The target is an alphaproteobacterial response regulator of the OmpR family/HydG type: MTRRILIVEDETILMMVVAMAFEDHGFEVVTAPNGRRGLEAARTASIDAIVTDYMMPGLDGLEMLQALREEGVNTPAIMITAIPQDQLGLQGKPPFDRYMTKPYDEEQLVTTVKTMLDG

The starting binder is a nanobody, numbered sequentially along its chain: QVQLQESGGGLVQAGGSLRLSCAASGSIFSINWMGWYRQAPGKEREQVAGIFSNGITKYADSVKGRFTISRDNDTVYLQMNSLKPEDTAVYYCAASVQYEGDITILRRYWGQGTQVTVSS

The two are predicted to dock like this:
Amino acid sequence: MTRRILIVEDETILMMVVAMAFEDHGFEVVTAPNGRRGLEAARTASIDAIVTDYMMPGLDGLEMLQALREEGVNTPAIMITAIPQDQLGLQGKPPFDRYMTKPYDEEQLVTTVKTMLDG
Amino acid sequence: QVQLQESGGGLVQAGGSLRLSCAASGSIFSINWMGWYRQAPGKEREQVAGIFSNGITKYADSVKGRFTISRDNDTVYLQMNSLKPEDTAVYYCAASVQYEGDITILRRYWGQGTQVTVSS
């Protein structure tokens, strides 16, 4: 069955490029331009994995994932940003399953998500 | 509900040029990107070029400087110059169509393909 990826990204061009890469690898793609729309999609749209940027206006990627985890939504998630993980100030278990820093190769991102879903 | 029709394929000598066209019909909105893929016998389908709704283009390394993608409304073109025998393949038009509702879903559509054959 086709697996569905939620891409949460406020930069339209980056979202389009990432979506194309996932579509090329047989994924169905749902997009959200911000964390609030991402939160709504993750609750309702049968999402198999979440790919989210961290820095977004309003509800950011970390806040979005934290809210989902508090609701018992445990959809595998990768967070992508230019910010090193140790600068996030996290206490306890992070709400993401993978963390990837910019710059990255879209093929590397797809491969990482595949391993996240298979393992 | 989107149909893609390719045209412009054929036989050409190495060093020659071809221009492919692909017309999208049935869609009323939001073709997010259109592009070209190709598949040679015994090989996997690969991306050749894409053009996003904002005009940004993307090319495979193997065709940079030789191929140019352009778009006019719901028609995409691929100008192929300095063709090589290695460019021989079936070329497929593809489009990603954005459907808005409670969520935003992307759907991929494919044309039936057009043969390009580059002879030595």
């Amino acid at each position: 069955m086709t697996r569905r990826i939620l891409i949460v990204e406020d930069e339209t061009i980056l979202m389009m490029v990432v979506a194309m890469a996932f579509e090329d690898h047989g994924f169905e793609v749902v997009t959200a331009p911000n964390g609030r729309r991402g939160l709504e999609a993750a609750r309702t749209a049968s999402i198999d994995a979440i790919v989210t940027d961290y820095m977004m206006p309003g509800l950011d990627g970390l806040e979005m994932l934290q809210a989902l985890r508090e609701e018992g939504v445990n959809t595998p998630a990768i967070m992508i940003t230019a910010i090193p993980q140790d600068q996030l100030g996290l206490q306890g278990k992070p709400p993401f399953d993978r963390y990837m820093t910019k710059p990255y190769d879209e093929e590397q991102l797809v491969t990482t998500v595949k391993t996240m879903l298979d393992g | 509900q989107v149909q893609l029709q390719e045209s412009g394929g054929g036989l050409v000598q190495a060093g020659g040029s071809l221009r492919l066209s692909c017309a999208a019909s049935g869609s009323i909105f939001s073709i997010n990107w259109m592009g070209w893929y190709r598949q040679a016998p015994g090989k996997e389908r690969e991306q050749v070029a894409g053009i996003f709704s904002n005009g940004i283009t993307k090319y495979a390394d193997s065709v940079k400087g030789r191929f140019t993608i352009s778009r006019d409304n719901d028609t995409v073109y691929l100008q192929m110059n300095s063709l090589k025998p290695e460019d021989t393949a079936v070329y497929y038009c593809a489009a990603s169509v954005q459907y808005e509702g409670d969520i935003t879903i992307l759907r991929r559509y494919w044309g039936q393909g057009t043969q390009v054959t580059v002879s030595s």

The binder's CDR1 and CDR2 lie against a target helix bearing Ile13, Met16, Val17 and Met20, followed by the acidic Glu23 and Asp24. CDR3 forms backbone hydrogen bonds with the neighboring target strand at Val29 and Thr31. All structures and binding outcomes here come from computation, not experiment.

With F52R in place, the binder is predicted to fall far short of the starting design. Phe52 of CDR2 rests on the target's Met16, Val17 and Met20, a nonpolar surface that probably accommodates a charge poorly. The variant has no reliably modelled binding position.

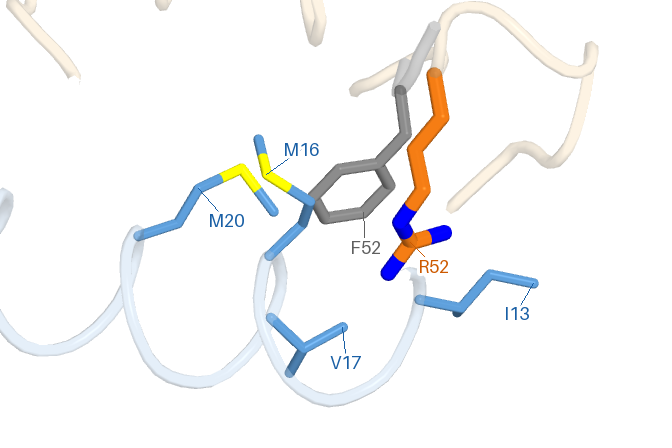
F52R beside target Ile13, Met16, Val17 and Met20, with the old side chain gray, the new one orange and target residues blue. In every panel, a dashed line is a polar contact in that particular model; only those that persist from model to model count as bonds in the text.

The L106F variant, in CDR3, is expected to bind more weakly than the start. Leu106 lies against the target's Glu23, Val29 and Thr31 and hydrogen-bonds to the Val29 backbone. Phenylalanine is bulkier, but its placement is too uncertain to explain the decline.

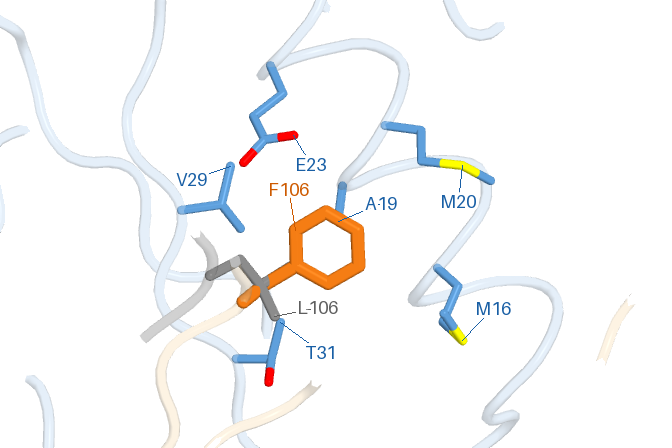
L106F with target Met16, Ala19, Met20, Glu23, Val29 and Thr31.

Under S96Y and I103R, both in CDR3, the modelled interface becomes much weaker. Ser96 hydrogen-bonds to the target's Glu23, and Ile103 touches its Val30 and Ala41. Either the added bulk or the new charge could be responsible, and no dependable complex emerges.

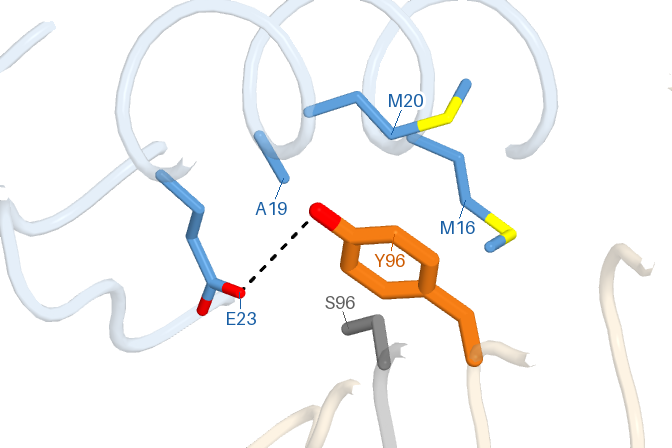
S96Y with target Met16, Ala19, Met20 and Glu23.

For F52L, predicted affinity declines sharply, leaving the binder's position uncertain. Leucine is nonpolar, so hydrophobicity alone seems insufficient. The broad phenyl ring may be needed to cover the target's Met16, Val17 and Met20.

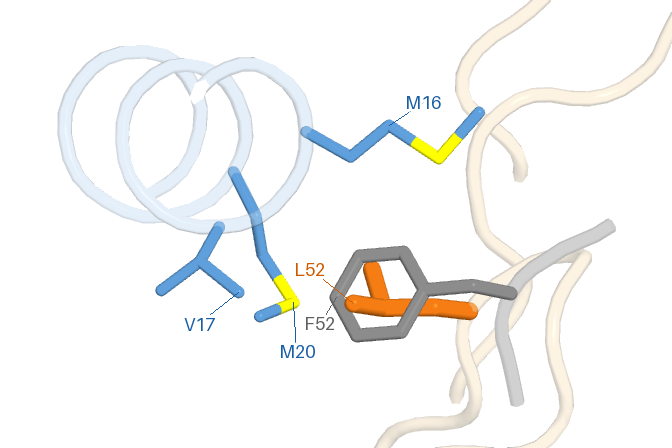
F52L with target Met16, Val17 and Met20.

According to the model, N32P with R108K greatly decreases binding, and the arrangement is unresolved. Asn32 of CDR1 touches the target's Met16, while Arg108 of CDR3 forms a salt bridge with its Asp24. Proline restricts the backbone, and lysine keeps the charge but offers fewer hydrogen bonds. Either could matter.

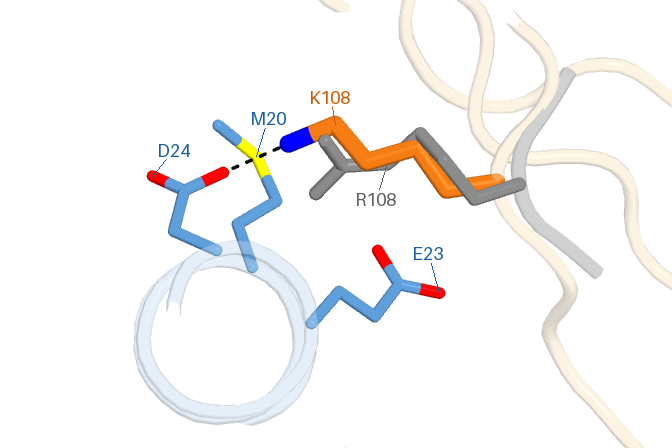
R108K with target Met20, Glu23 and Asp24.

With T104N and L106F together, the binder is predicted to outbind the start. In CDR3, Asn104 keeps threonine's backbone bond to the target's Thr31, now nestles against that residue, and hydrogen-bonds to target Arg37. Phe106 retains the Val29 backbone bond and trades contact with Thr31 for Met16, Ala19 and Met20 on the target helix.

Elsewhere, the binder's Gln98 gains a hydrogen bond to Thr31 and its Gly101 one to Arg37, while its Trp33 and Ser96 lose theirs to Glu23. Since L106F alone fares worse, Asn104 may steady the loop so that the ring can fit. Both mutations carry forward in the best design so far.

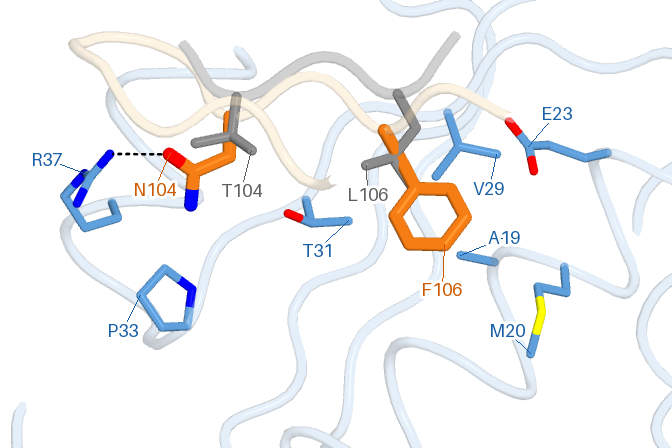
T104N and L106F with target Ala19, Met20, Glu23, Val29, Thr31, Pro33 and Arg37.

The variant combining D102K and R108F in CDR3 is expected to bind far more weakly than the best design so far, with no trustworthy placement. Phenylalanine cannot make Arg108's salt bridges with the target's Glu23 and Asp24. Lysine also puts a positive charge where the backbone of Asp102 bonds to target Arg37, so both mutations are suspect.

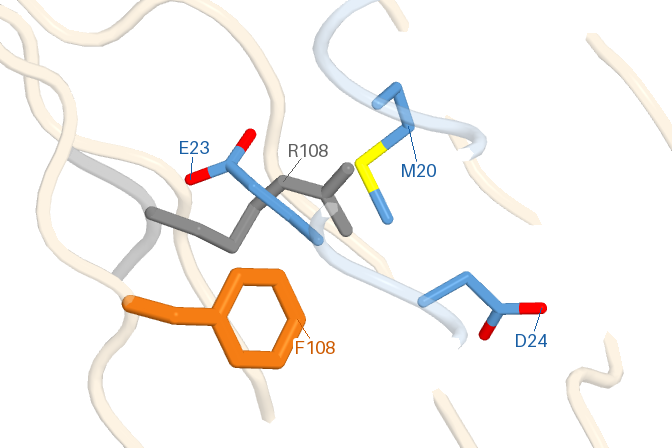
R108F with target Met20, Glu23 and Asp24.

Under N54G and F106W, the computed interface weakens. Asn54 of CDR2 only grazes the target's Ile13, and glycine makes no lasting contact. Trp106 gains a hydrogen bond to target Thr31 but leaves Met20, while the binder's Gln98 loses its bond to Thr31. The larger ring may disturb its neighbors, although glycine's flexibility could also contribute.

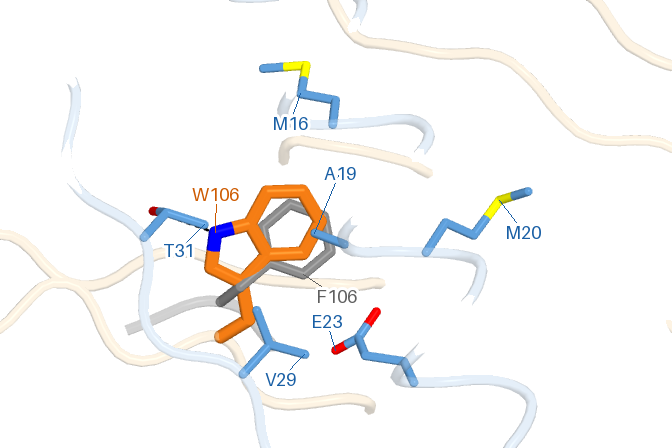
F106W with target Met16, Ala19, Met20, Glu23, Val29 and Thr31.

For I103Y, predicted affinity drops steeply. Ile103 sits against the target's Val30, Ala41 and Ala45, small nonpolar residues that suit an aliphatic partner. Tyrosine yields no reliable complex in this background, so the cause remains unclear.

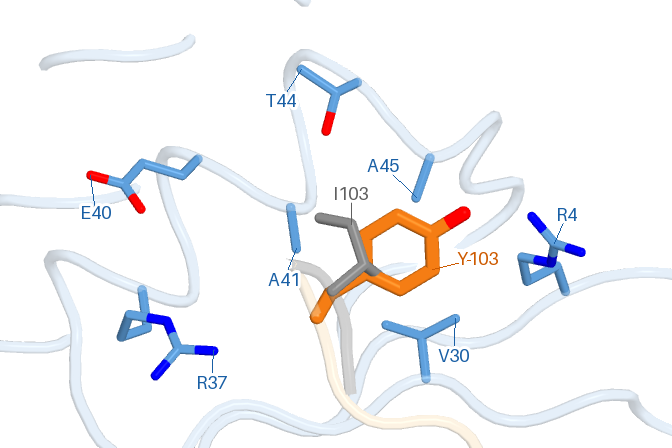
I103Y with target Arg4, Val30, Arg37, Glu40, Ala41, Thr44 and Ala45.

According to the model, N32Y with N104Q greatly decreases binding, and the binder's position is in doubt. Tyrosine adds bulk where Asn32 meets the target's Met16. Glutamine lengthens the side chain that links Asn104 to target Arg37, possibly misplacing the amide, but the two effects cannot be separated here.

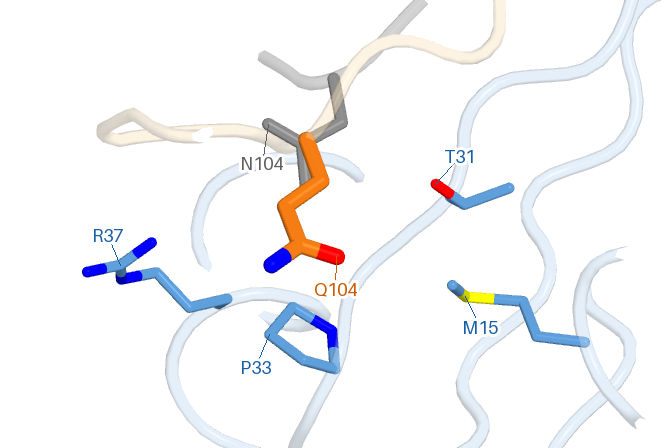
N104Q with target Met15, Thr31, Pro33 and Arg37.

With D102E in place, the binder is predicted to roughly match the best design so far. Both residues bond to the target's Arg37 through the backbone, which probably explains why a longer acidic side chain matters little. Asp102 stays.

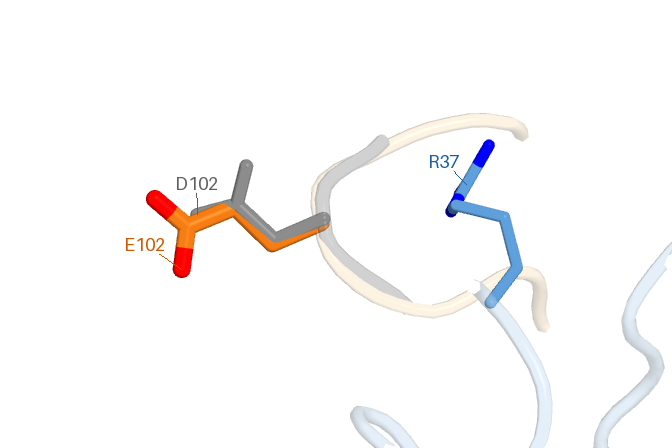
D102E with target Arg37.

The Q98I variant, in CDR3, is expected to bind more tightly than the best design so far. Gln98 hydrogen-bonds to the target's Thr31, whereas Ile98 settles against its Met15 and Met16. Burying these flexible, nonpolar side chains plausibly pays more than a polar bond that must compete with water. Q98I carries forward.

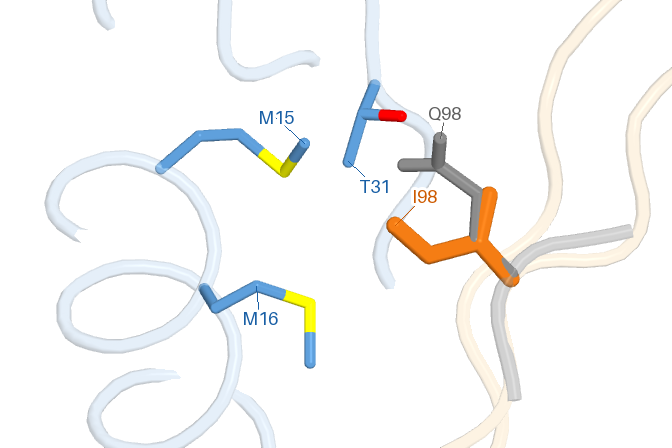
Q98I with target Met15, Met16 and Thr31.

Under V97I and D102E, the modelled interface is neither clearly stronger nor weaker. Position 97 of CDR3 makes no sustained target contact with either side chain, and Glu102 again preserves the backbone bond to target Arg37. Neither mutation is kept.

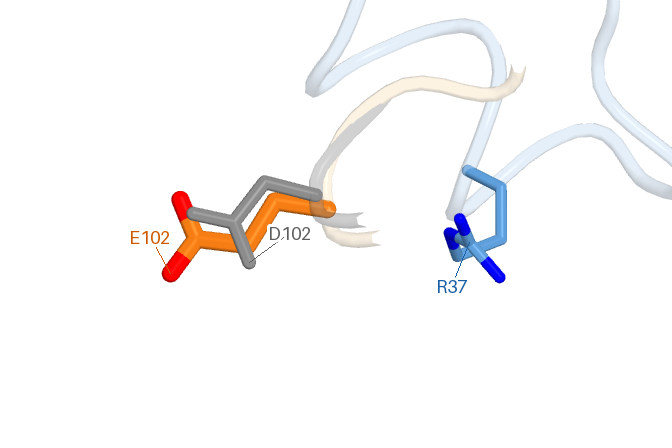
D102E with target Arg37.

For F52M with S96K, predicted affinity declines sharply, with no credible docking position. Methionine removes the ring that now covers the target's Ile13, Met16 and Met20. Lysine adds length and charge where Ser96 just brushes Met16 and Met20. The result fits a need for Phe52 but does not isolate it.

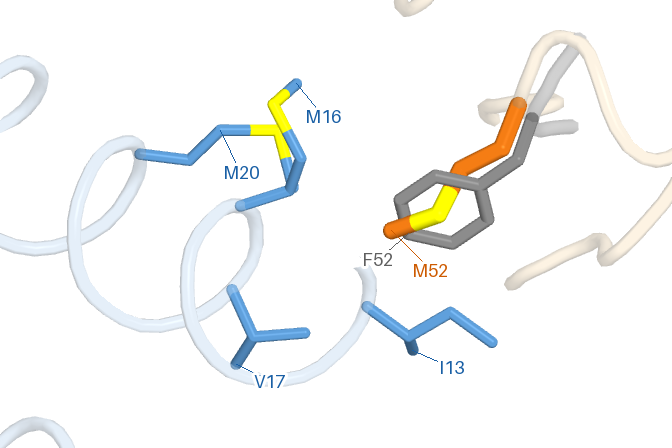
F52M with target Ile13, Met16, Val17 and Met20.

According to the model, I103Y with N104D leaves binding about the same, and neither is kept. Tyr103 meets the same target residues as isoleucine. Asp104 turns the hydrogen bond with target Arg37 into a salt bridge, but side-chain packing on Thr31 is lost, as is the contact between the binder's Phe106 and target Met16. Tyrosine therefore can fit at 103, perhaps helped by Asp104 or by Ile98, both absent earlier.

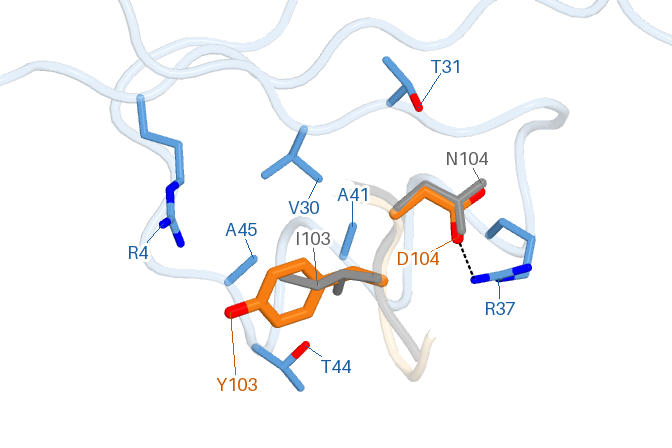
I103Y and N104D with target Arg4, Val30, Thr31, Arg37, Ala41, Thr44 and Ala45.

With N32Y alone, the binder is predicted to underperform the best design so far. Tyr32 keeps contact with the target's Met16 and also reaches Thr12. However, the binder's Phe52 shifts from Met16 to Val17, and its framework Tyr37 no longer packs against Asp24. The new ring may displace more valuable contacts than it adds.

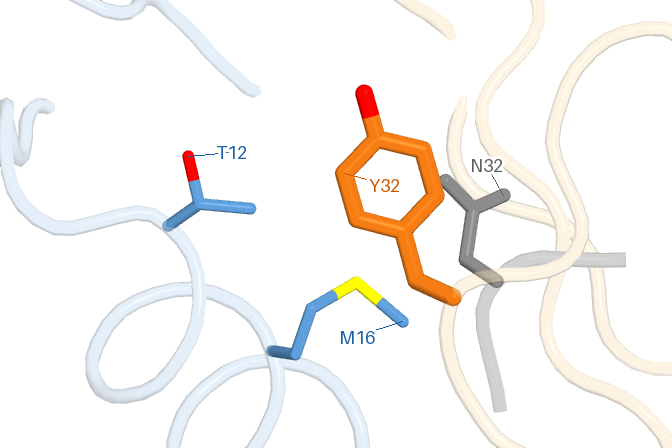
N32Y with target Thr12 and Met16.

The best design overall carries Q98I, T104N and L106F, and is predicted to bind far better than the start, with a confidently modelled interface: QVQLQESGGGLVQAGGSLRLSCAASGSIFSINWMGWYRQAPGKEREQVAGIFSNGITKYADSVKGRFTISRDNDTVYLQMNSLKPEDTAVYYCAASVIYEGDINIFRRYWGQGTQVTVSS

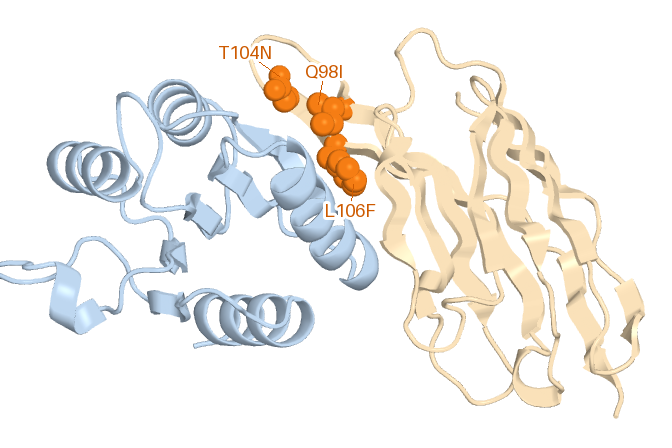
The whole final complex, with the target pale blue, the binder pale orange and the changed side chains as orange spheres.

Against this target, the predictions favor nonpolar cover for the methionine-rich helix: the binder's Phe52 over Ile13, Met16 and Met20, its Ile98 over Met15 and Met16, and its Phe106 between helix and strand. Phe106 is favored with Asn104 beside it, but not with threonine there. Binder positions 104 and 106 hold the target strand through backbone bonds, and a short amide or possibly an acid at 104 engages target Arg37. The binder's Ile103 suits the small residues Val30, Ala41 and Ala45, while its Arg108, never replaced on its own, complements Glu23 and Asp24. Position 102 accepts either acid.

The predictions discourage arginine or leucine at binder position 52 and tyrosine at 32, and make tyrosine at 103 dependent on its surroundings. Tryptophan at 106, large residues at 96 and substitutions at 108 also merit caution, though each appears only alongside another mutation.